# Mutating a nanobody against a YCII-related domain

The target was a bacterial YCII-related domain-containing protein.

Target sequence: MQFLIIAHDGTDEGALERRMAVREPHIIGARAMKAAGTMIVGGAILDDDGRMIGSSCIVEMPDRAAVDAWLASDPYVTAGVWREIEVRPFRCAQLD

Starting nanobody, numbered sequentially along the chain: QVQLVETGGGLVQPGGSLRLSCTASGFTFSNDAMYWVRQAPGKGLEWLSGISYDGSFTSYARSVKGRFTISRDNAKNTLYLQMNSLQPDDTAVYFCVKLIRTSGITRLGDYWGQGTQVTVSS

Predicted starting complex, target first:
């Protein structure tokens, strides 16, 4: 089952610094998920000036409980980078 | 009902140490990431540290990295913050925090205890 993730960073002065401080372990995890087929696509949400202010991705997981377990372990959640996360059931269109 | 109770604050001299505790009830503690935040007089909330549900990943704000250590004991439903090399700028009320999960949304939560006062005074 696919899920759309829309995550918003904090809006405080230290928000970008928190993201940059743990970006490497987050990307390592995302690469592992991509290789395992659980990360379909992902990227940063940018403001109009190109600064990172959030993230969005589409993941393939059995159910919402699996998504919640992943979020409980992700460096961006643990480090307080993502302050609000929307999780929606999703269906990717087949475009091949 | 979710309850978080912070203890271990007090008055300490610059360079001193304190260990804060947060006892949790009303939810499955071992399923949640946990956080420490603080509020200095006249200032907003400052995120300090977070720890994954099983303790395998920790993170720190630059203002406390190397001086503070977050840990948890899931068997005791307790979160800890070891604070070393305390300075006057560390004076604040300290809170432990959990995520709030609802259908479709997860956010860093409003579930805080009363906090515990830490005062660093020369």
């Amino acid at each position: 089952m696919q899920f759309l993730i829309i995550a918003h960073d904090g809006t405080d002065e230290g928000a970008l610094e928190r993201r940059m401080a743990v970006r490497e372990p987050h990307i390592i995890g995302a690469r592992a998920m991509k290789a395992a087929g659980t990360m379909i696509v992902g990227g940063a949400i940018l403001d109009d000036d190109g600064r990172m202010i959030g993230s969005s991705c589409i993941v393939e997981m059995p159910d919402r409980a699996a998504v919640d377990a992943w979020l409980a372990s992700d460096p961006y959640v643990t480090a307080g980078v993502w302050r609000e996360i929307e999780v929606r059931p999703f269906r990717c269109a087949q475009l091949d | 009902q979710v309850q978080l109770v912070e203890t271990g604050g007090g008055l300490v001299q610059p360079g001193g140490s304190l260990r804060l505790s947060c006892t949790a009830s009303g939810f499955t503690f071992s399923n949640d990431a946990m956080y420490w935040v603080r509020q200095a007089p006249g200032k907003g909330l400052e995120w300090l540290s977070g720890i994954s549900y099983d303790g395998s990943f920790t993170s720190y704000a630059r203002s406390v990295k190397g001086r503070f250590t977050i840990s948890r004991d899931n068997a005791k439903n307790t979160l800890y913050l070891q604070m070393n090399s305390l300075q006057p700028d560390d004076t604040a009320v300290y809170f432990c925090v959990k995520l709030i999960r609802t259908s479709g949304i997860t956010r860093l939560g409003d579930y805080w205890g009363q906090g515990t006062q830490v005062t660093v005074s020369s």

All structures and binding effects described here were predicted by a model, not measured in a laboratory.

## Variant 1: p.Leu108Thr

The calculation disfavored p.Leu108Thr, in the nanobody's CDR3, so the starting design remained the incumbent, the best so far. Leu108 had rested against target Arg83 and shared a backbone hydrogen bond with it. The variant had no reliable binding geometry. Threonine offers the same backbone groups, which suggests that leucine's longer, nonpolar side chain mattered.

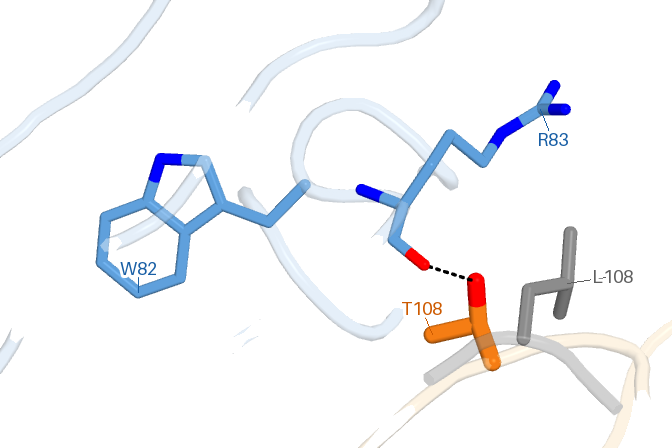
The p.Leu108Thr site, with the old side chain in gray, the new one in orange, and target Trp82 and Arg83 in blue. The close-ups each come from a single predicted structure, whose polar contacts are dashed; some don't hold up in repeat predictions, and the text doesn't count them.

## Variant 2: p.Phe57Ile

In CDR2, p.Phe57Ile was expected to reduce affinity and was dropped. Phe57 had lain against target Pro75 and Thr78, whereas isoleucine could not be placed with confidence. Aromatic faces stack well on proline, a fit that a branched side chain may not reproduce.

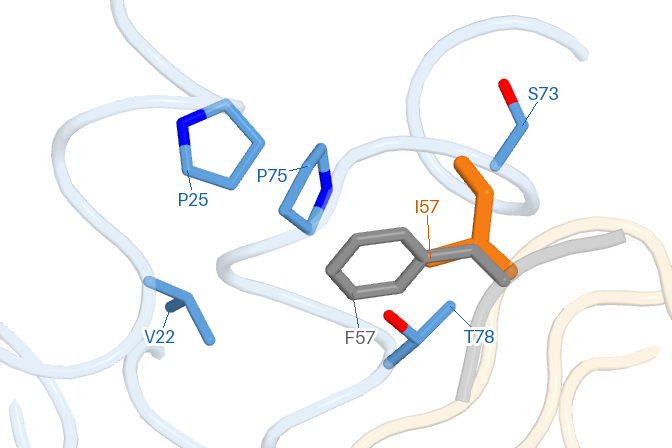
The p.Phe57Ile site with target Val22, Pro25, Pro75 and Thr78.

## Variant 3: p.Tyr35Leu

The CDR1 mutation p.Tyr35Leu was disfavored by the calculation. Tyr35 had contacted target Val77 and Thr78 and hydrogen-bonded to the Val77 backbone. The new contacts were uncertain, but losing both ring and hydroxyl plausibly explains the result.

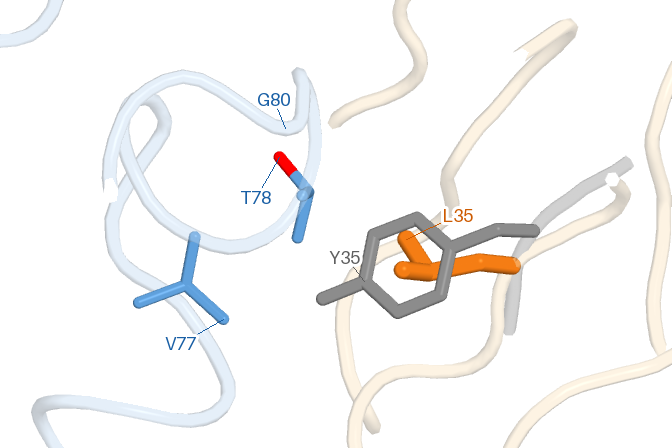
Target Val77, Thr78 and Gly80 around p.Tyr35Leu.

## Variant 4: p.Ser103Leu

Reduced affinity was predicted for p.Ser103Leu in CDR3. Ser103 had only grazed target Arg64, and the variant gave no dependable model of the complex, so the contacts did not explain the decline.

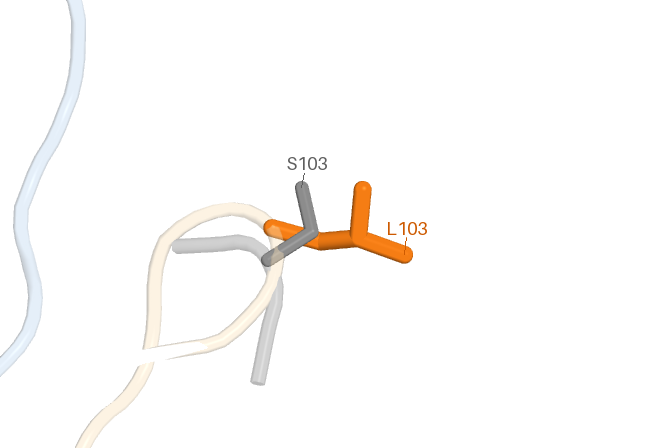
The p.Ser103Leu site, with no target residue close enough to draw.

## Variant 5: p.Ser52Asp

The calculation was essentially indifferent to p.Ser52Asp in CDR2, and the incumbent stayed. Serine had brushed target Ala72 and Thr78; aspartate touched these and Ser73 just as lightly, while binder Tyr53 lost its packing against Ala72. This position apparently tolerated a small charged side chain.

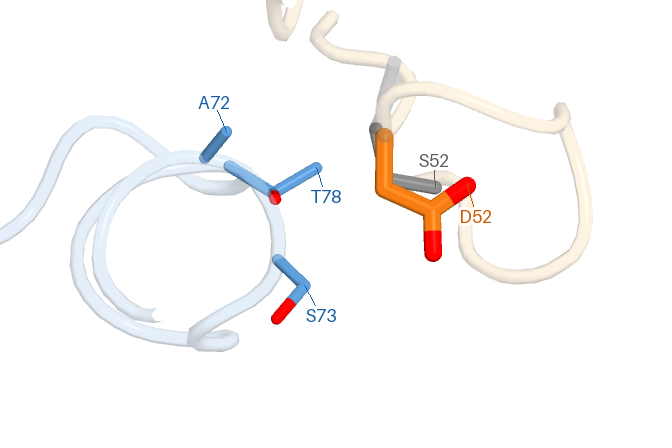
Target Ala72, Ser73 and Thr78 beside p.Ser52Asp.

## Variant 6: p.Arg107His

With p.Arg107His in CDR3, affinity was expected to fall. Arg107 had leaned on target Glu84 and formed a salt bridge with it. Histidine, shorter and mostly uncharged, was probably a poorer partner for the carboxylate, though its placement remained unresolved.

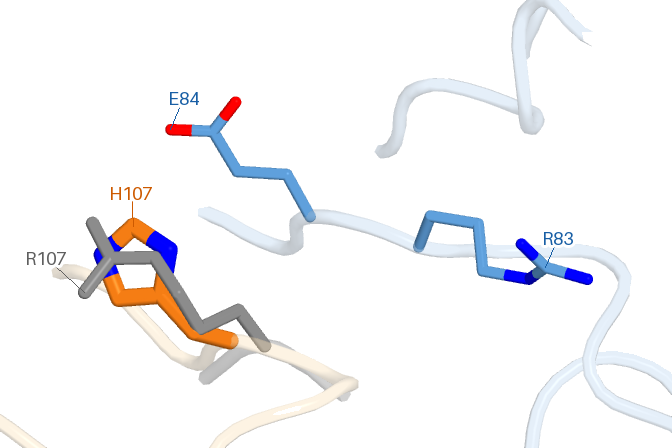
The p.Arg107His site with target Arg83 and Glu84.

## Variant 7: p.Thr106Val

The calculation favored p.Thr106Val in CDR3, and this variant became the incumbent. Thr106 had made a backbone hydrogen bond with target Ile85. Valine kept that bond and added packing against Ile85 and the target's helical Leu71. The two side chains have nearly the same shape, so exchanging a hydroxyl for a methyl likely suited these hydrophobic neighbors without disturbing the backbone.

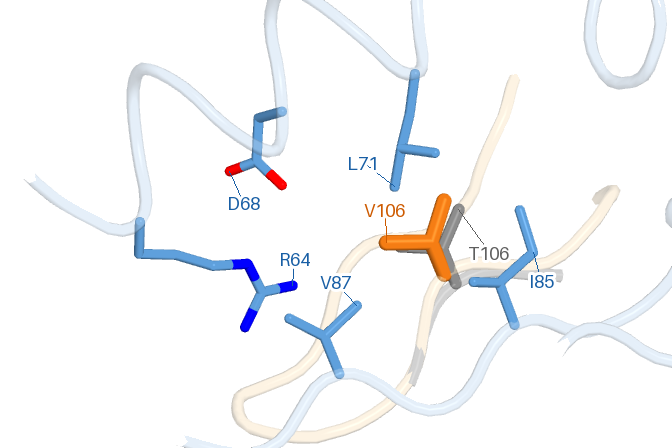
The p.Thr106Val site with target Leu71, Ile85 and Val87.

## Variant 8: p.Val106Arg

Made on the new incumbent, p.Val106Arg was expected to reduce affinity sharply. Valine's contacts with target Leu71 and Ile85 gave way to an uncertain arrangement. A long, charged side chain presumably fitted this nonpolar patch poorly.

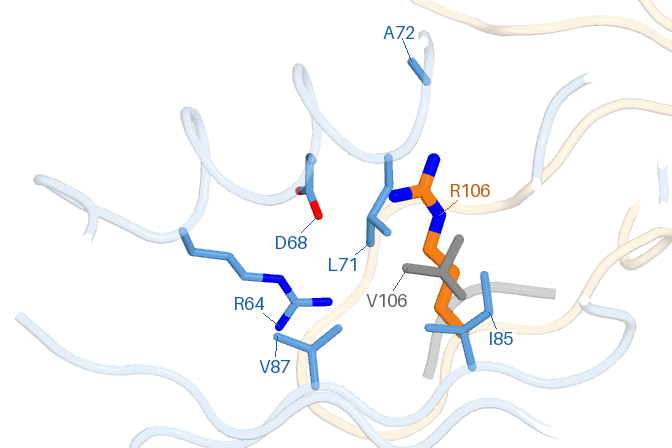
Target Arg64, Asp68, Leu71 and Ile85 around p.Val106Arg.

## Variant 9: p.Arg107Glu

The charge reversal p.Arg107Glu was strongly disfavored by the calculation. In this incumbent, Arg107 touched target Glu84 without a salt bridge. No trustworthy complex emerged for the variant, but repulsion between two glutamates could explain why the penalty was larger than with histidine.

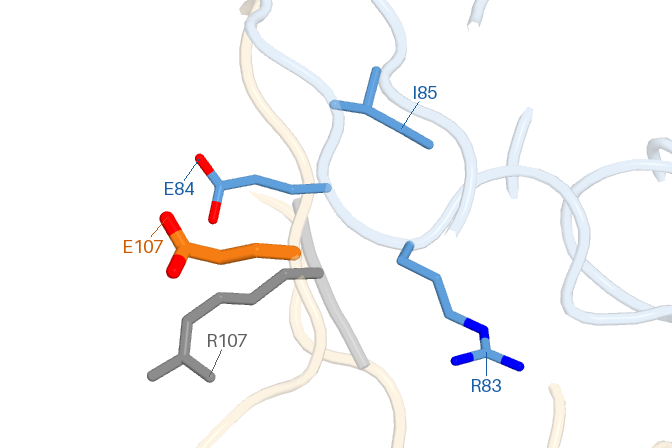
The p.Arg107Glu variant overlaid on the incumbent's pose, with target Arg83, Glu84 and Ile85.

## Variant 10: p.Ser52Phe

A large loss of affinity was predicted for p.Ser52Phe. Serine had made only glancing contact with target Ala72 and Thr78, and the model could not position the variant reliably. Since aspartate had been tolerated, the ring was probably too bulky: a residue with little contact may still have little room.

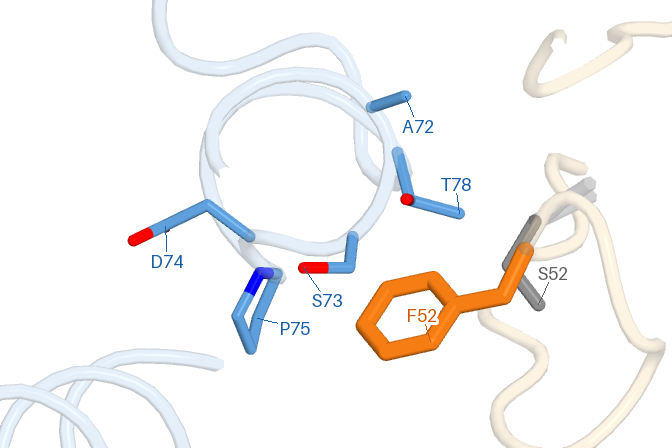
The p.Ser52Phe site with target Ala72, Ser73, Pro75 and Thr78.

## Variant 11: p.Tyr35Gln

The calculation heavily disfavored p.Tyr35Gln. Tyrosine's packing against target Val77 and Thr78 was replaced by a poorly defined interface. Neither nonpolar leucine nor hydrogen-bonding glutamine had substituted well, suggesting that the site called for tyrosine's combination of ring and hydroxyl.

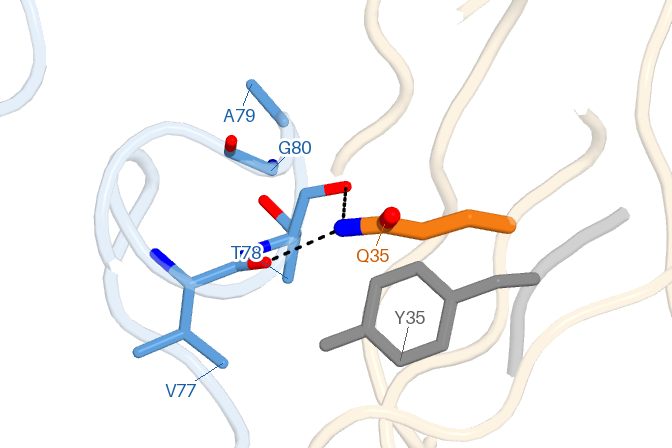
Target Val77, Thr78, Ala79 and Gly80 near p.Tyr35Gln.

## Variant 12: p.Phe57Tyr

Affinity was expected to drop steeply with p.Phe57Tyr. By now, Phe57 nestled among target Val22, Pro25, Pro75 and Thr78. The variant's geometry was in doubt, but this largely nonpolar pocket may have offered the added hydroxyl neither space nor a bonding partner.

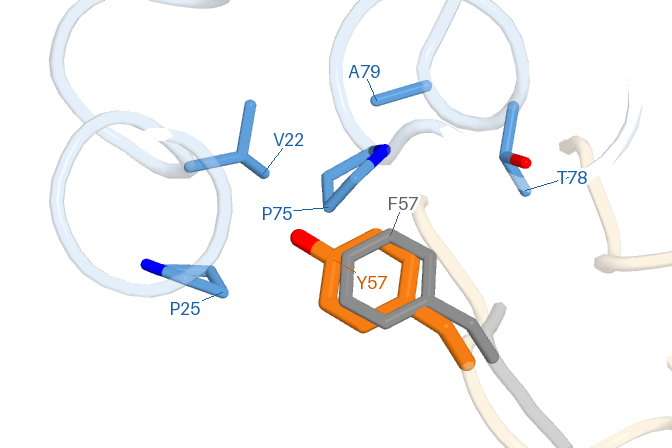
The p.Phe57Tyr site with target Val22, Pro25, Pro75 and Thr78.

## Variant 13: p.Tyr53Pro

The CDR2 mutation p.Tyr53Pro was expected to enhance affinity and joined p.Thr106Val in the incumbent. Tyrosine had lain against target Ser73, whereas proline met Ala72. Elsewhere, binder Arg101 lost a salt bridge with target Asp68. These contacts did not readily explain the gain; proline may have stiffened the loop in a suitable shape.

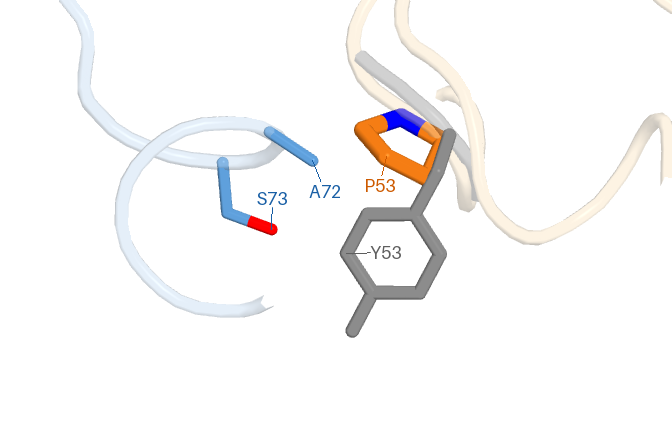
Target Ala72 and Ser73 beside p.Tyr53Pro.

## Variant 14: p.Leu99Ile

In CDR3, p.Leu99Ile was disfavored by the calculation and set aside. Both isomers touched target Val77, so the contacts left the difference unexplained. Isoleucine's branch, closer to the backbone, perhaps fitted less comfortably.

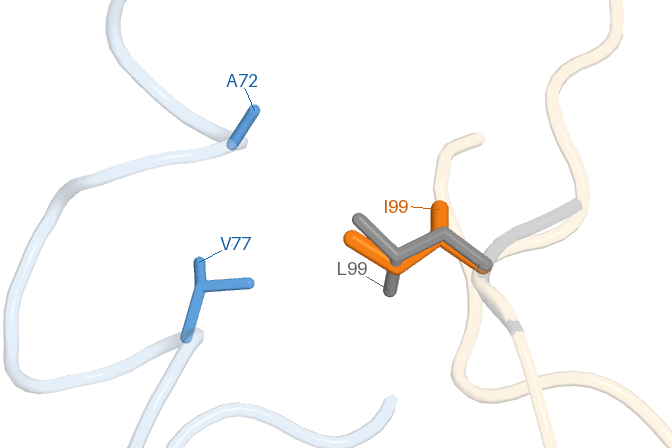
The p.Leu99Ile site with target Ala72 and Val77.

## Variant 15: p.Gly104Ser

Enhanced affinity was predicted for p.Gly104Ser in CDR3, which was carried forward. Serine preserved glycine's backbone hydrogen bond with target Val87 and added contact with Arg88. That extra packing, or a less flexible backbone, may have steadied the loop along the target strand.

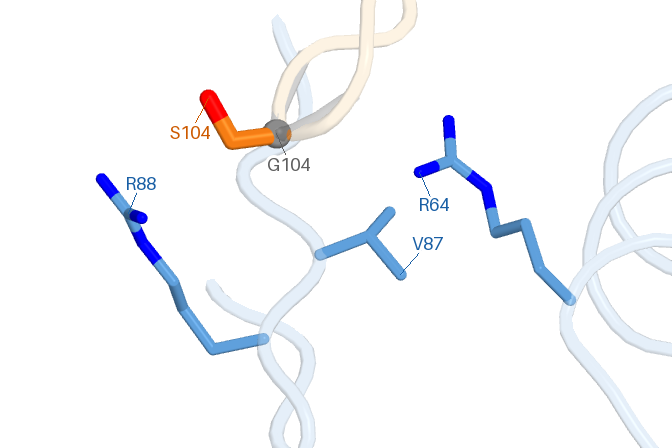
Target Arg64, Val87 and Arg88 around p.Gly104Ser.

## Variant 16: p.Val106Tyr

The calculation disfavored p.Val106Tyr, leaving the incumbent in place. Tyrosine retained valine's contacts with target Leu71 and Ile85 and added a hydrogen bond to Asp68. However, binder Leu99 lost its packing against target Val77, and binder Thr102 its backbone hydrogen bond to target Arg64. Binder Arg101 pressed against that same arginine, bringing positive charges together, while binder Arg107 traded packing for a salt bridge with target Glu84. The disruption around the larger ring seemingly outweighed the new bonds.

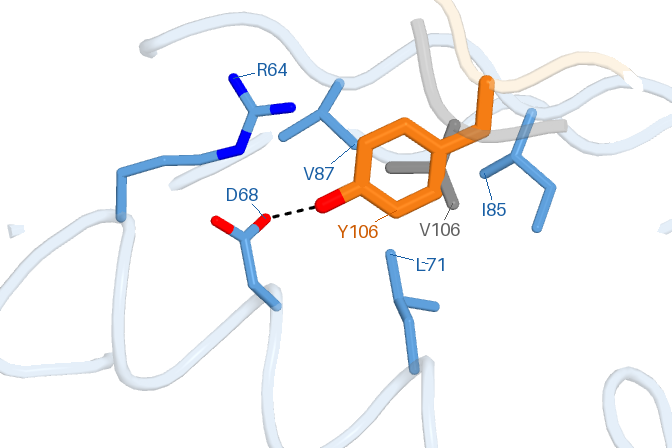
The p.Val106Tyr site with target Arg64, Asp68, Leu71 and Ile85.

## The final design: p.Tyr53Pro + p.Gly104Ser + p.Thr106Val

The best design carried these three mutations, and the calculation strongly favored it over the starting nanobody, with a confidently predicted interface.

Final sequence: QVQLVETGGGLVQPGGSLRLSCTASGFTFSNDAMYWVRQAPGKGLEWLSGISPDGSFTSYARSVKGRFTISRDNAKNTLYLQMNSLQPDDTAVYFCVKLIRTSSIVRLGDYWGQGTQVTVSS

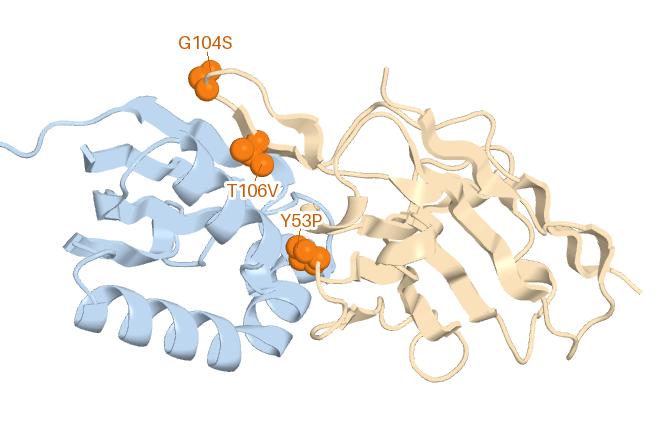
The whole final complex, with the target in pale blue, the binder in pale orange, and the side chains from p.Tyr53Pro + p.Gly104Ser + p.Thr106Val as orange spheres.

## What this target wants from a binder

The predictions favored a CDR3 running along the target's strand, with binder positions 104, 106 and 108 bonded backbone to backbone with target Val87, Ile85 and Arg83. The preferred side chains were serine at 104, compact nonpolar valine at 106, arginine at 107 beside target Glu84, and leucine at 99 and 108.

Against the target's helices, they favored binder Tyr35 for packing and hydrogen bonding, Phe57 for the nonpolar pocket, proline at 53 and a small residue at 52. Framework Trp47, Ser59 and Arg62 also made contacts, the last a salt bridge with target Glu17, but were never varied.

The calculation argued against bulk at binder positions 52, 103 and 106, giving up the positive side chain at 107, and removing the rings at 35 and 57. It also disfavored seemingly conservative changes: isoleucine at 99 and, most sharply, a hydroxyl added to Phe57.